# Fitting antibody loops to a bacterial MORN repeat variant

This site on a bacterial MORN repeat variant poses a mixed chemical problem. Its strands expose hydrophobic side chains beside charged ones, and its loops carry several acids. An antibody must cover the greasy surface without burying charges that have no partner.

The target sequence is: MLEKKEYANGQKVYELEDNVLTYFYEDATVKAKGPFVEDKMEGEWVFYRKTGDLWQVGHFKDNQKHGRWLRYSRDGEVEYDEHFENGKLLKKK

The starting antibody Fv is: VH: QVQLVQSGAEVKKPGSSVKVSCKASGYTFTTYYINWVRQAPGQGLEYLGIINPKDGKTNYNEKFKGRVTITADKSTSTAYMELSSLRSEDTAVYYCARNIPSVFPYAPDLGVWGQGTMVTVSS VL: DVVMTQSPLSLPVTLGQPASISCRSSQSLRNRRTPQYLYWFQQRPGQSPRRLIYQVSSRDSGVPDRFSGSGSGTDFTLKISRVEAEDVGVYYCMQSTYYPATFGQGTKLEIK

The two are predicted to dock like this:
Amino acid sequence: MLEKKEYANGQKVYELEDNVLTYFYEDATVKAKGPFVEDKMEGEWVFYRKTGDLWQVGHFKDNQKHGRWLRYSRDGEVEYDEHFENGKLLKKK
Amino acid sequence: QVQLVQSGAEVKKPGSSVKVSCKASGYTFTTYYINWVRQAPGQGLEYLGIINPKDGKTNYNEKFKGRVTITADKSTSTAYMELSSLRSEDTAVYYCARNIPSVFPYAPDLGVWGQGTMVTVSS
Amino acid sequence: DVVMTQSPLSLPVTLGQPASISCRSSQSLRNRRTPQYLYWFQQRPGQSPRRLIYQVSSRDSGVPDRFSGSGSGTDFTLKISRVEAEDVGVYYCMQSTYYPATFGQGTKLEIK
């Protein structure tokens, strides 16, 4: 869903260029980016803290979470590690 | 079903050039990057370069810059790799491989591979 | 270029037993801006390479769960919990955190 385009201060919320969709914070730093193929989130998506540090890496298939989703602490250590299939969290045995 | 189908085997003389094709099917050709990798007989894998088929922009491994040219034809969904000034050590199987666009455009993931094309350079 | 060093280069294994393959990079693949772009490929005799593991530890679709990847920084491991006859082939690690992408030398897995 790509309806909202600008923050109140005029900063773009997102930008689509060459099949890469980039979301921004209000100060124009990159918040998230990843492939946007045939109007769907696809492949590897990266998410950044306002400081510019990598916060999360996840994968989409057909707009749904699919595959591994990793979240990093401010020290760069993995603090969240889950798998999804077609938007659903996979249960552990 | 995503496929990369490459052209047939080639036998070449030293000093000549070879052009290998890689025809893509089962997806939108311009949305995914194409890479080229080679493997000399009995040896490991060696990265050659990448092309974005949408705009034709390339990046080459410096080891091959000046001898390798990678191109793409959007109308036929086909990528090409041309290697010039061939030497006997260029004898290898040449593979094309696809990866998705990355937030780091020169970070190949090589998720889908062609069947390979044997190029033999003999004097 | 980043040098990827695999160990062992030859790995004979009894059917049903585990196998472990090490991959070491000449510089850390860890940084605060990117994931670690470390991959594992399988090349069965006479076939093209097939990606097994992406980004250190994520299995590709259709890859059996007996394959697992782990590691960080400079040291990475591919494990096969119980080797099957179809696992015969050469295994390669690859990094693409730093351009150009570079491969390890390969590890030939054999039965016996």

All structures and binding effects here are computed, not measured. Numbering is sequential along each chain, rather than by an antibody scheme. Each round modifies the running best, initially the starting Fv.

## Round 1

The replacement is heavy-chain T31→D, at a CDR-H1 threonine resting against target V37. The variant ranks worse and is dropped. It has no reliable modelled pose, but a carboxylate is plausibly a poor neighbour for valine.

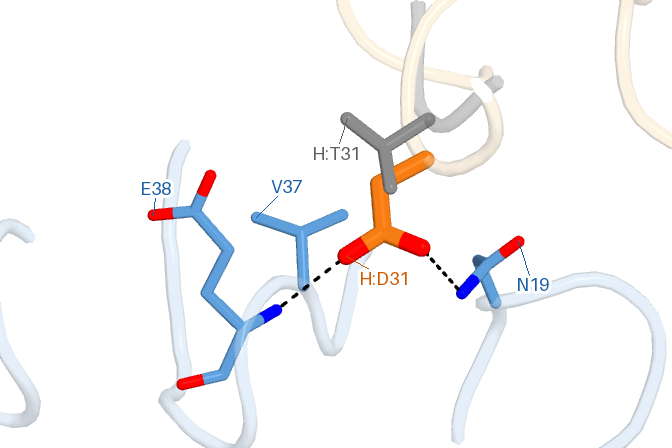
Heavy-chain T31→D near target V37 and E38, with the old side chain gray, the new one orange and target residues blue. Each close-up shows one of several predicted models, with close polar atoms joined by dashes; some don't hold up in repeat predictions, and the text doesn't count them.

## Round 2

Next comes heavy-chain P101→E/light-chain R33→Y. The CDR-H3 proline grazes target V20 and P35, while the CDR-L1 arginine packs and hydrogen-bonds with target Y48 and G52.

The predicted loss is large, and neither is kept. The complex cannot be placed confidently; losing proline's rigidity or arginine's contacts could each be responsible.

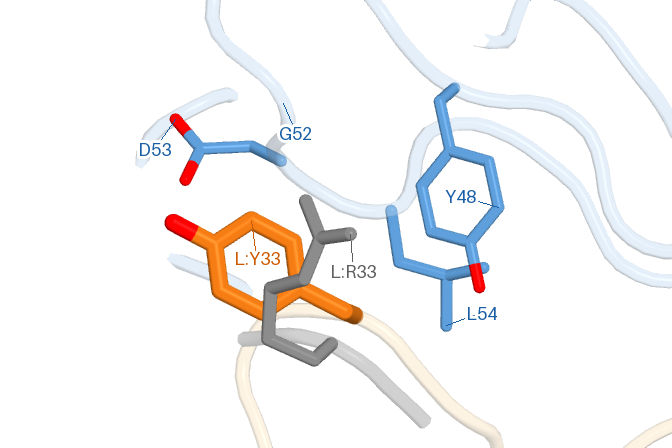
Light-chain R33→Y, overlaid on the earlier pose, beside target Y48 and G52.

## Round 3

In heavy-chain Y106→F/light-chain Y37→T, the first tyrosine has no stable target contact, while the second lies against target E44 and hydrogen-bonds to it.

The pair comes out far behind in the prediction and is discarded. No dependable pose emerges. Removing E44's partner is the likelier cause, though it is not isolated.

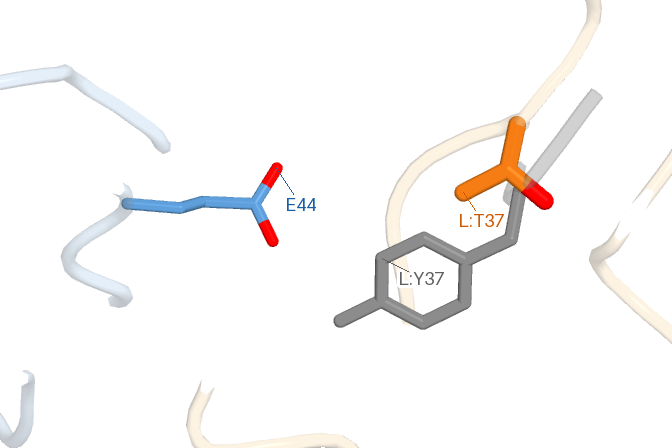
Light-chain Y37→T beside target E44.

## Round 4

Light-chain S57→Q lengthens a CDR-L2 residue that hydrogen-bonds to target R68. The replacement is predicted to be neutral, so serine stays. Glutamine bonds to target D81 instead, apparently an even trade.

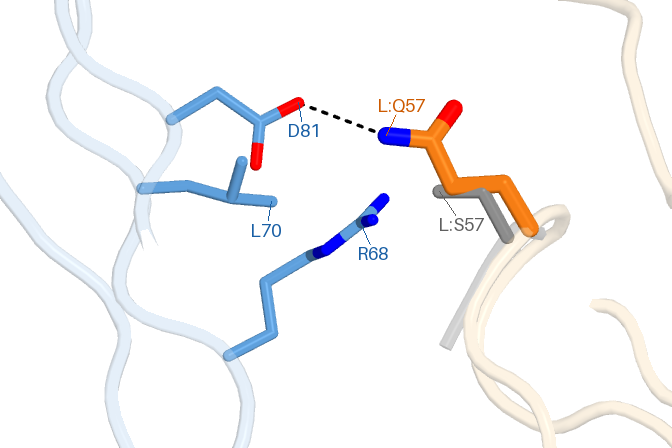
Light-chain S57→Q with target R68, L70 and D81.

## Round 5

Light-chain P35→E replaces a CDR-L1 proline seated on target V46 and V57. It ranks far worse, and proline remains. The new geometry is uncertain, but pressing a charge onto valines probably costs hydration with nothing in return, and the loop may also lose its shape.

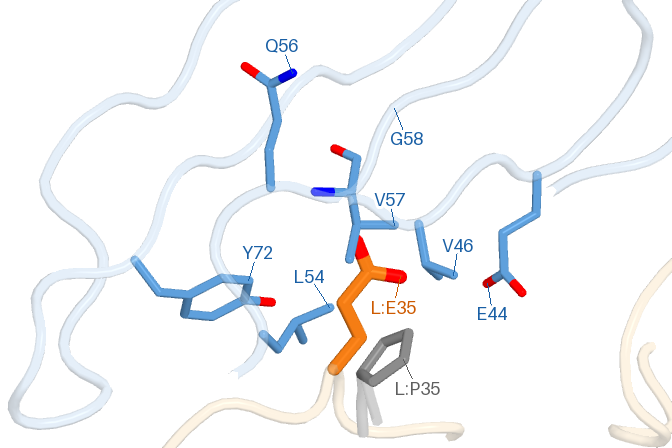
Light-chain P35→E, overlaid on the earlier pose, near target V46, L54 and V57.

## Round 6

Heavy-chain T31→S/K54→S shortens both the threonine touching target V37 and a CDR-H2 lysine salt-bridged to target D18. The modelled interface deteriorates, so the pair is set aside.

Heavy-chain S31 still meets V37, and heavy-chain T28 gains packing against target E38, but S54 finds no lasting partner. The uncompensated loss of the salt bridge may contribute, although the two effects cannot be separated here.

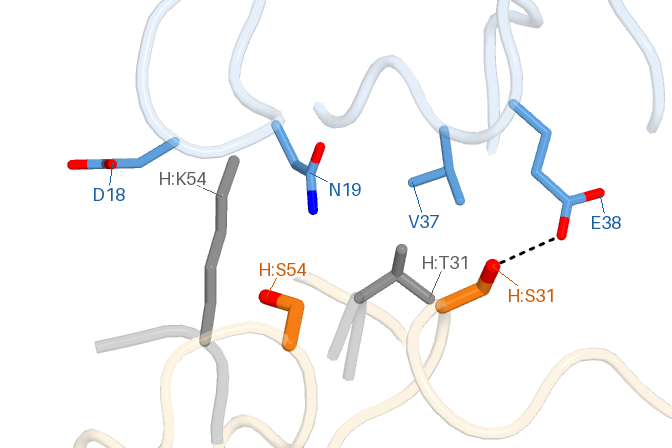
Heavy-chain T31→S/K54→S with target D18, V37 and E38.

## Round 7

Light-chain P35→M/Y37→K changes the proline on target V46 and V57 together with the tyrosine bonded to target E44. The result is a predicted loss, leaving the running best unchanged.

Methionine is hydrophobic and lysine could pair with glutamate, but no trustworthy pose supports either contact. Shape may matter here as much as chemical class.

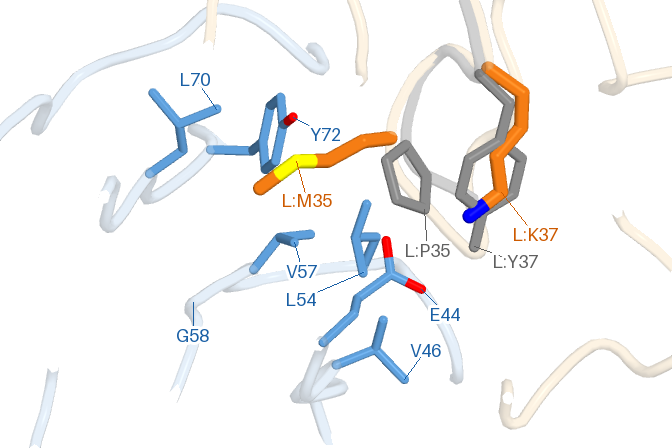
Light-chain P35→M/Y37→K, overlaid on the earlier pose, near target E44, V46 and V57.

## Round 8

Heavy-chain I100→F/light-chain Y37→F alters an isoleucine that brushes target P35 and G43, and removes the hydroxyl from the tyrosine bonded to target E44. The combination is predicted to be deleterious and is not kept.

Neither phenylalanine holds a steady contact, and heavy-chain T28 loses its hydrogen bond to target E38, although light-chain S57 gains a backbone bond to target R68. Every variant lacking light-chain Y37 has fallen behind, suggesting that its hydroxyl matters, but each carries a second replacement.

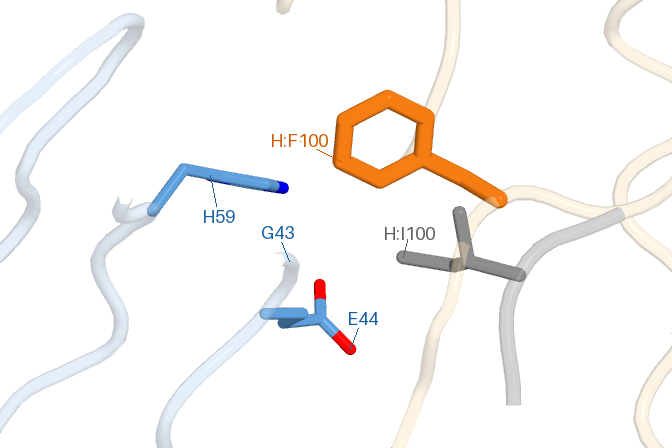
Heavy-chain I100→F near target G43, E44 and H59, with the old binder overlaid on the new pose.

## Round 9

Heavy-chain K54→S/light-chain Q55→L removes the lysine's salt bridge to target D18 and the glutamine's hydrogen bond to target E44. The variant ranks better and becomes the running best.

Heavy-chain S54 has no stable partner, while light-chain L55 makes a backbone hydrogen bond to target R68. Light-chain Y54 shifts its packing from target H59 to R68, and light-chain S58 bonds to target R68 and H83. Heavy-chain T28 loses its bond to target E38.

Since K54→S also appears in a losing pair, CDR-L2 settling around R68 is a plausible explanation, though leucine is not tested alone.

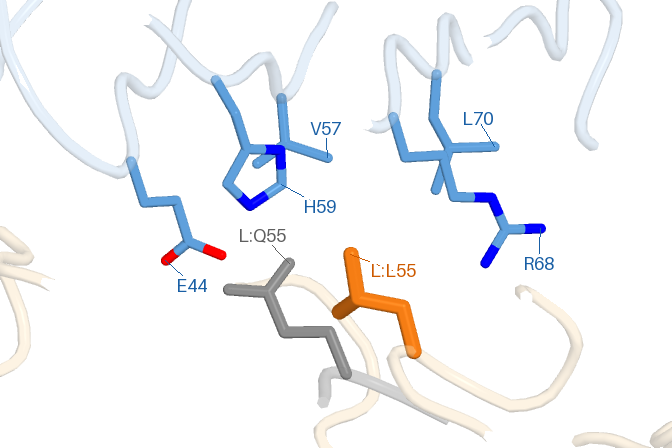
Light-chain Q55→L among target E44, V57, H59 and R68.

## Round 10

Heavy-chain T28→K/V103→A changes a threonine now only skimming target E38 and a CDR-H3 valine lying on target K33, G34 and V46. The pair comes out ahead in the prediction, and both are carried forward.

K28 forms a salt bridge with E38. A103 still contacts K33 and V46 and adds a backbone-to-backbone hydrogen bond with target E44. Heavy-chain F104 gains packing on K33, and light-chain R30 bonds to the target D75 backbone. Light-chain R33 loses its packing on target Y48, and light-chain S58 its bond to target H83.

The gain could reflect charge pairing, a smaller side chain letting CDR-H3 approach the strand, or both.

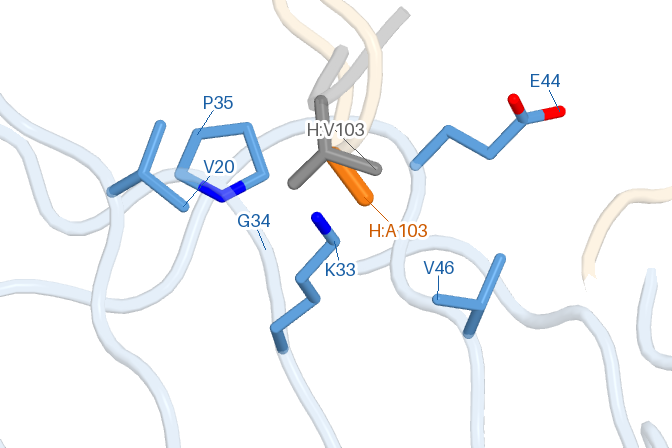
Heavy-chain V103→A with target K33, E44 and V46.

## Round 11

Heavy-chain I100→Y enlarges a residue now in glancing contact with target E44 and H59. The modelled interface improves, and tyrosine joins the running best.

Y100 lies against target G43. Heavy-chain S102 trades its hydrogen bond to E44 for packing, and light-chain R33 regains packing on target Y48. Glycine probably leaves room for a ring. Phenylalanine found no steady contact here in round 8, so the hydroxyl or the changed surroundings may also matter.

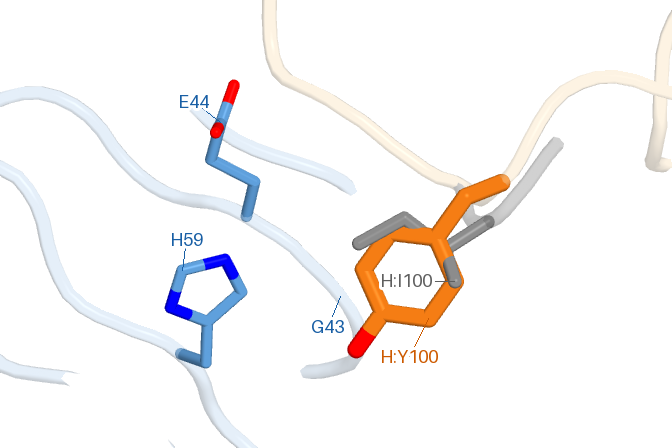
Heavy-chain I100→Y beside target G43, E44 and H59.

## Round 12

In heavy-chain P105→V/light-chain L55→V, the proline rests on target V20 and the leucine lightly touches target E44, V57, H59 and R68. This variant ranks worse and is dropped.

V105 only grazes V20, and V55 only E44. Heavy-chain S102 reverts from packing to hydrogen bonding with E44, and light-chain R32 bonds to the target R74 backbone. Poorer surface coverage by either valine may outweigh those bonds.

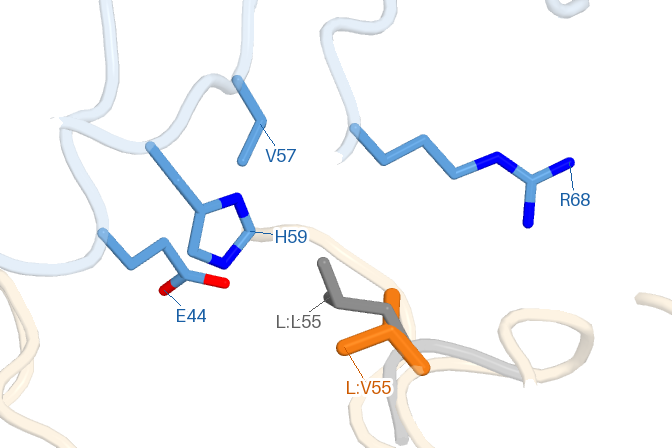
Light-chain L55→V with target E44, V57, H59 and R68.

## Round 13

Heavy-chain D55→E/S102→N modifies an aspartate close to the like charge of target D18 and a serine against target E44. The ranking hardly moves, so neither is adopted.

E55 still faces D18 and N102 still meets E44, while heavy-chain Y100 loses its packing on target G43. The similar chemistry probably explains the similar result.

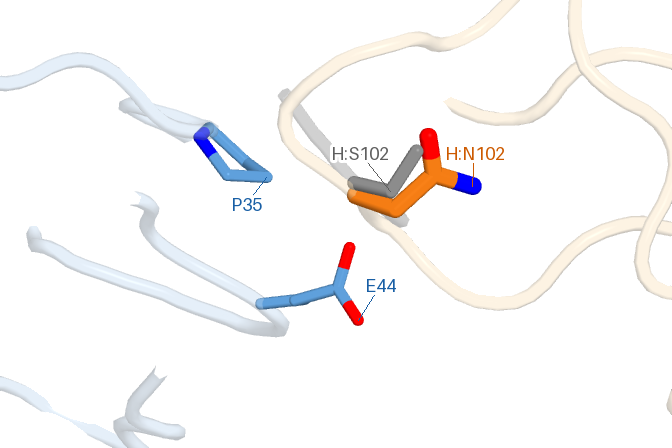
Heavy-chain S102→N near target P35 and E44.

## Round 14

Heavy-chain T31→S, now alone, removes a methyl group from the residue touching target V37. It is predicted to be neutral, and threonine stays. Serine barely reaches V37, suggesting that this packing contributes little in the running best.

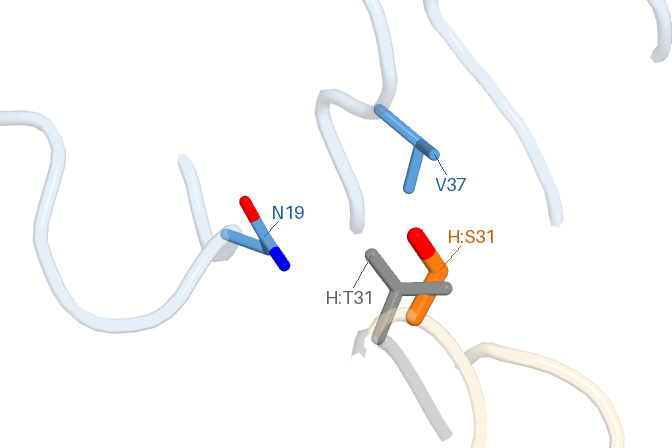
Heavy-chain T31→S beside target N19 and V37.

## Round 15

Light-chain R32→N replaces an arginine that packs and salt-bridges with target D53 and shares a backbone hydrogen bond with target L54. The variant comes out about level in the prediction, and arginine is retained. Asparagine keeps only the backbone bond, so the salt bridge appears dispensable.

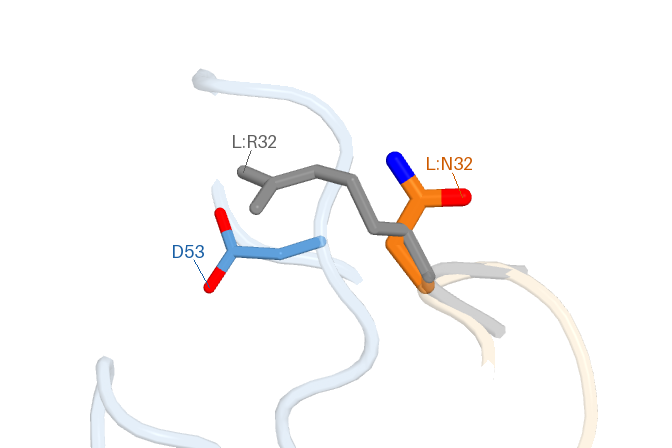
Light-chain R32→N beside target D53.

## The resulting design

The overall best, from round 11, is: VH: QVQLVQSGAEVKKPGSSVKVSCKASGYKFTTYYINWVRQAPGQGLEYLGIINPSDGKTNYNEKFKGRVTITADKSTSTAYMELSSLRSEDTAVYYCARNYPSAFPYAPDLGVWGQGTMVTVSS VL: DVVMTQSPLSLPVTLGQPASISCRSSQSLRNRRTPQYLYWFQQRPGQSPRRLIYLVSSRDSGVPDRFSGSGSGTDFTLKISRVEAEDVGVYYCMQSTYYPATFGQGTKLEIK

It carries heavy-chain T28→K/K54→S/I100→Y/V103→A and light-chain Q55→L. It ranks far better than the start, with a moderately confident predicted interface. The K28 salt bridge and L55 backbone bond are not among its steady contacts.

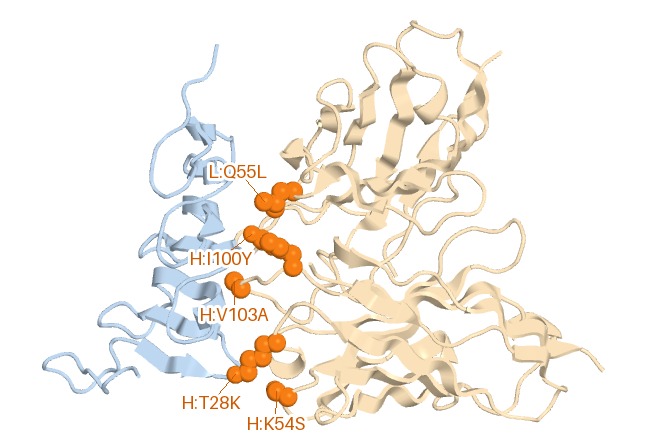
The final complex, with the target pale blue, the binder pale orange and side chains differing from the start as orange spheres.

## What this target wants

The predictions favor a CDR-H3 lying close along the target strand, with heavy-chain P101 and A103 bonding backbone to backbone with target E44. Tyrosine suits heavy-chain position 100 over target G43. A small residue at heavy-chain 103 and proline at 105, against target V20, also appear suitable, on evidence from paired replacements.

In the light chain, they favor P35 on target V46, L54 and V57, Y37 bonded to target E44, and R33 against target Y48 and G52. Leucine at 55 accompanies a CDR-L2 whose serines engage target R68. Light-chain positions 32 and 57 tolerate the polar alternatives tried.

The predictions argue against acids facing hydrophobic patches, as at heavy-chain 31 and light-chain 35, and for caution in replacing interface prolines or light-chain Y37. Overall, they appear to reward close fit and backbone pairing more consistently than individual salt bridges.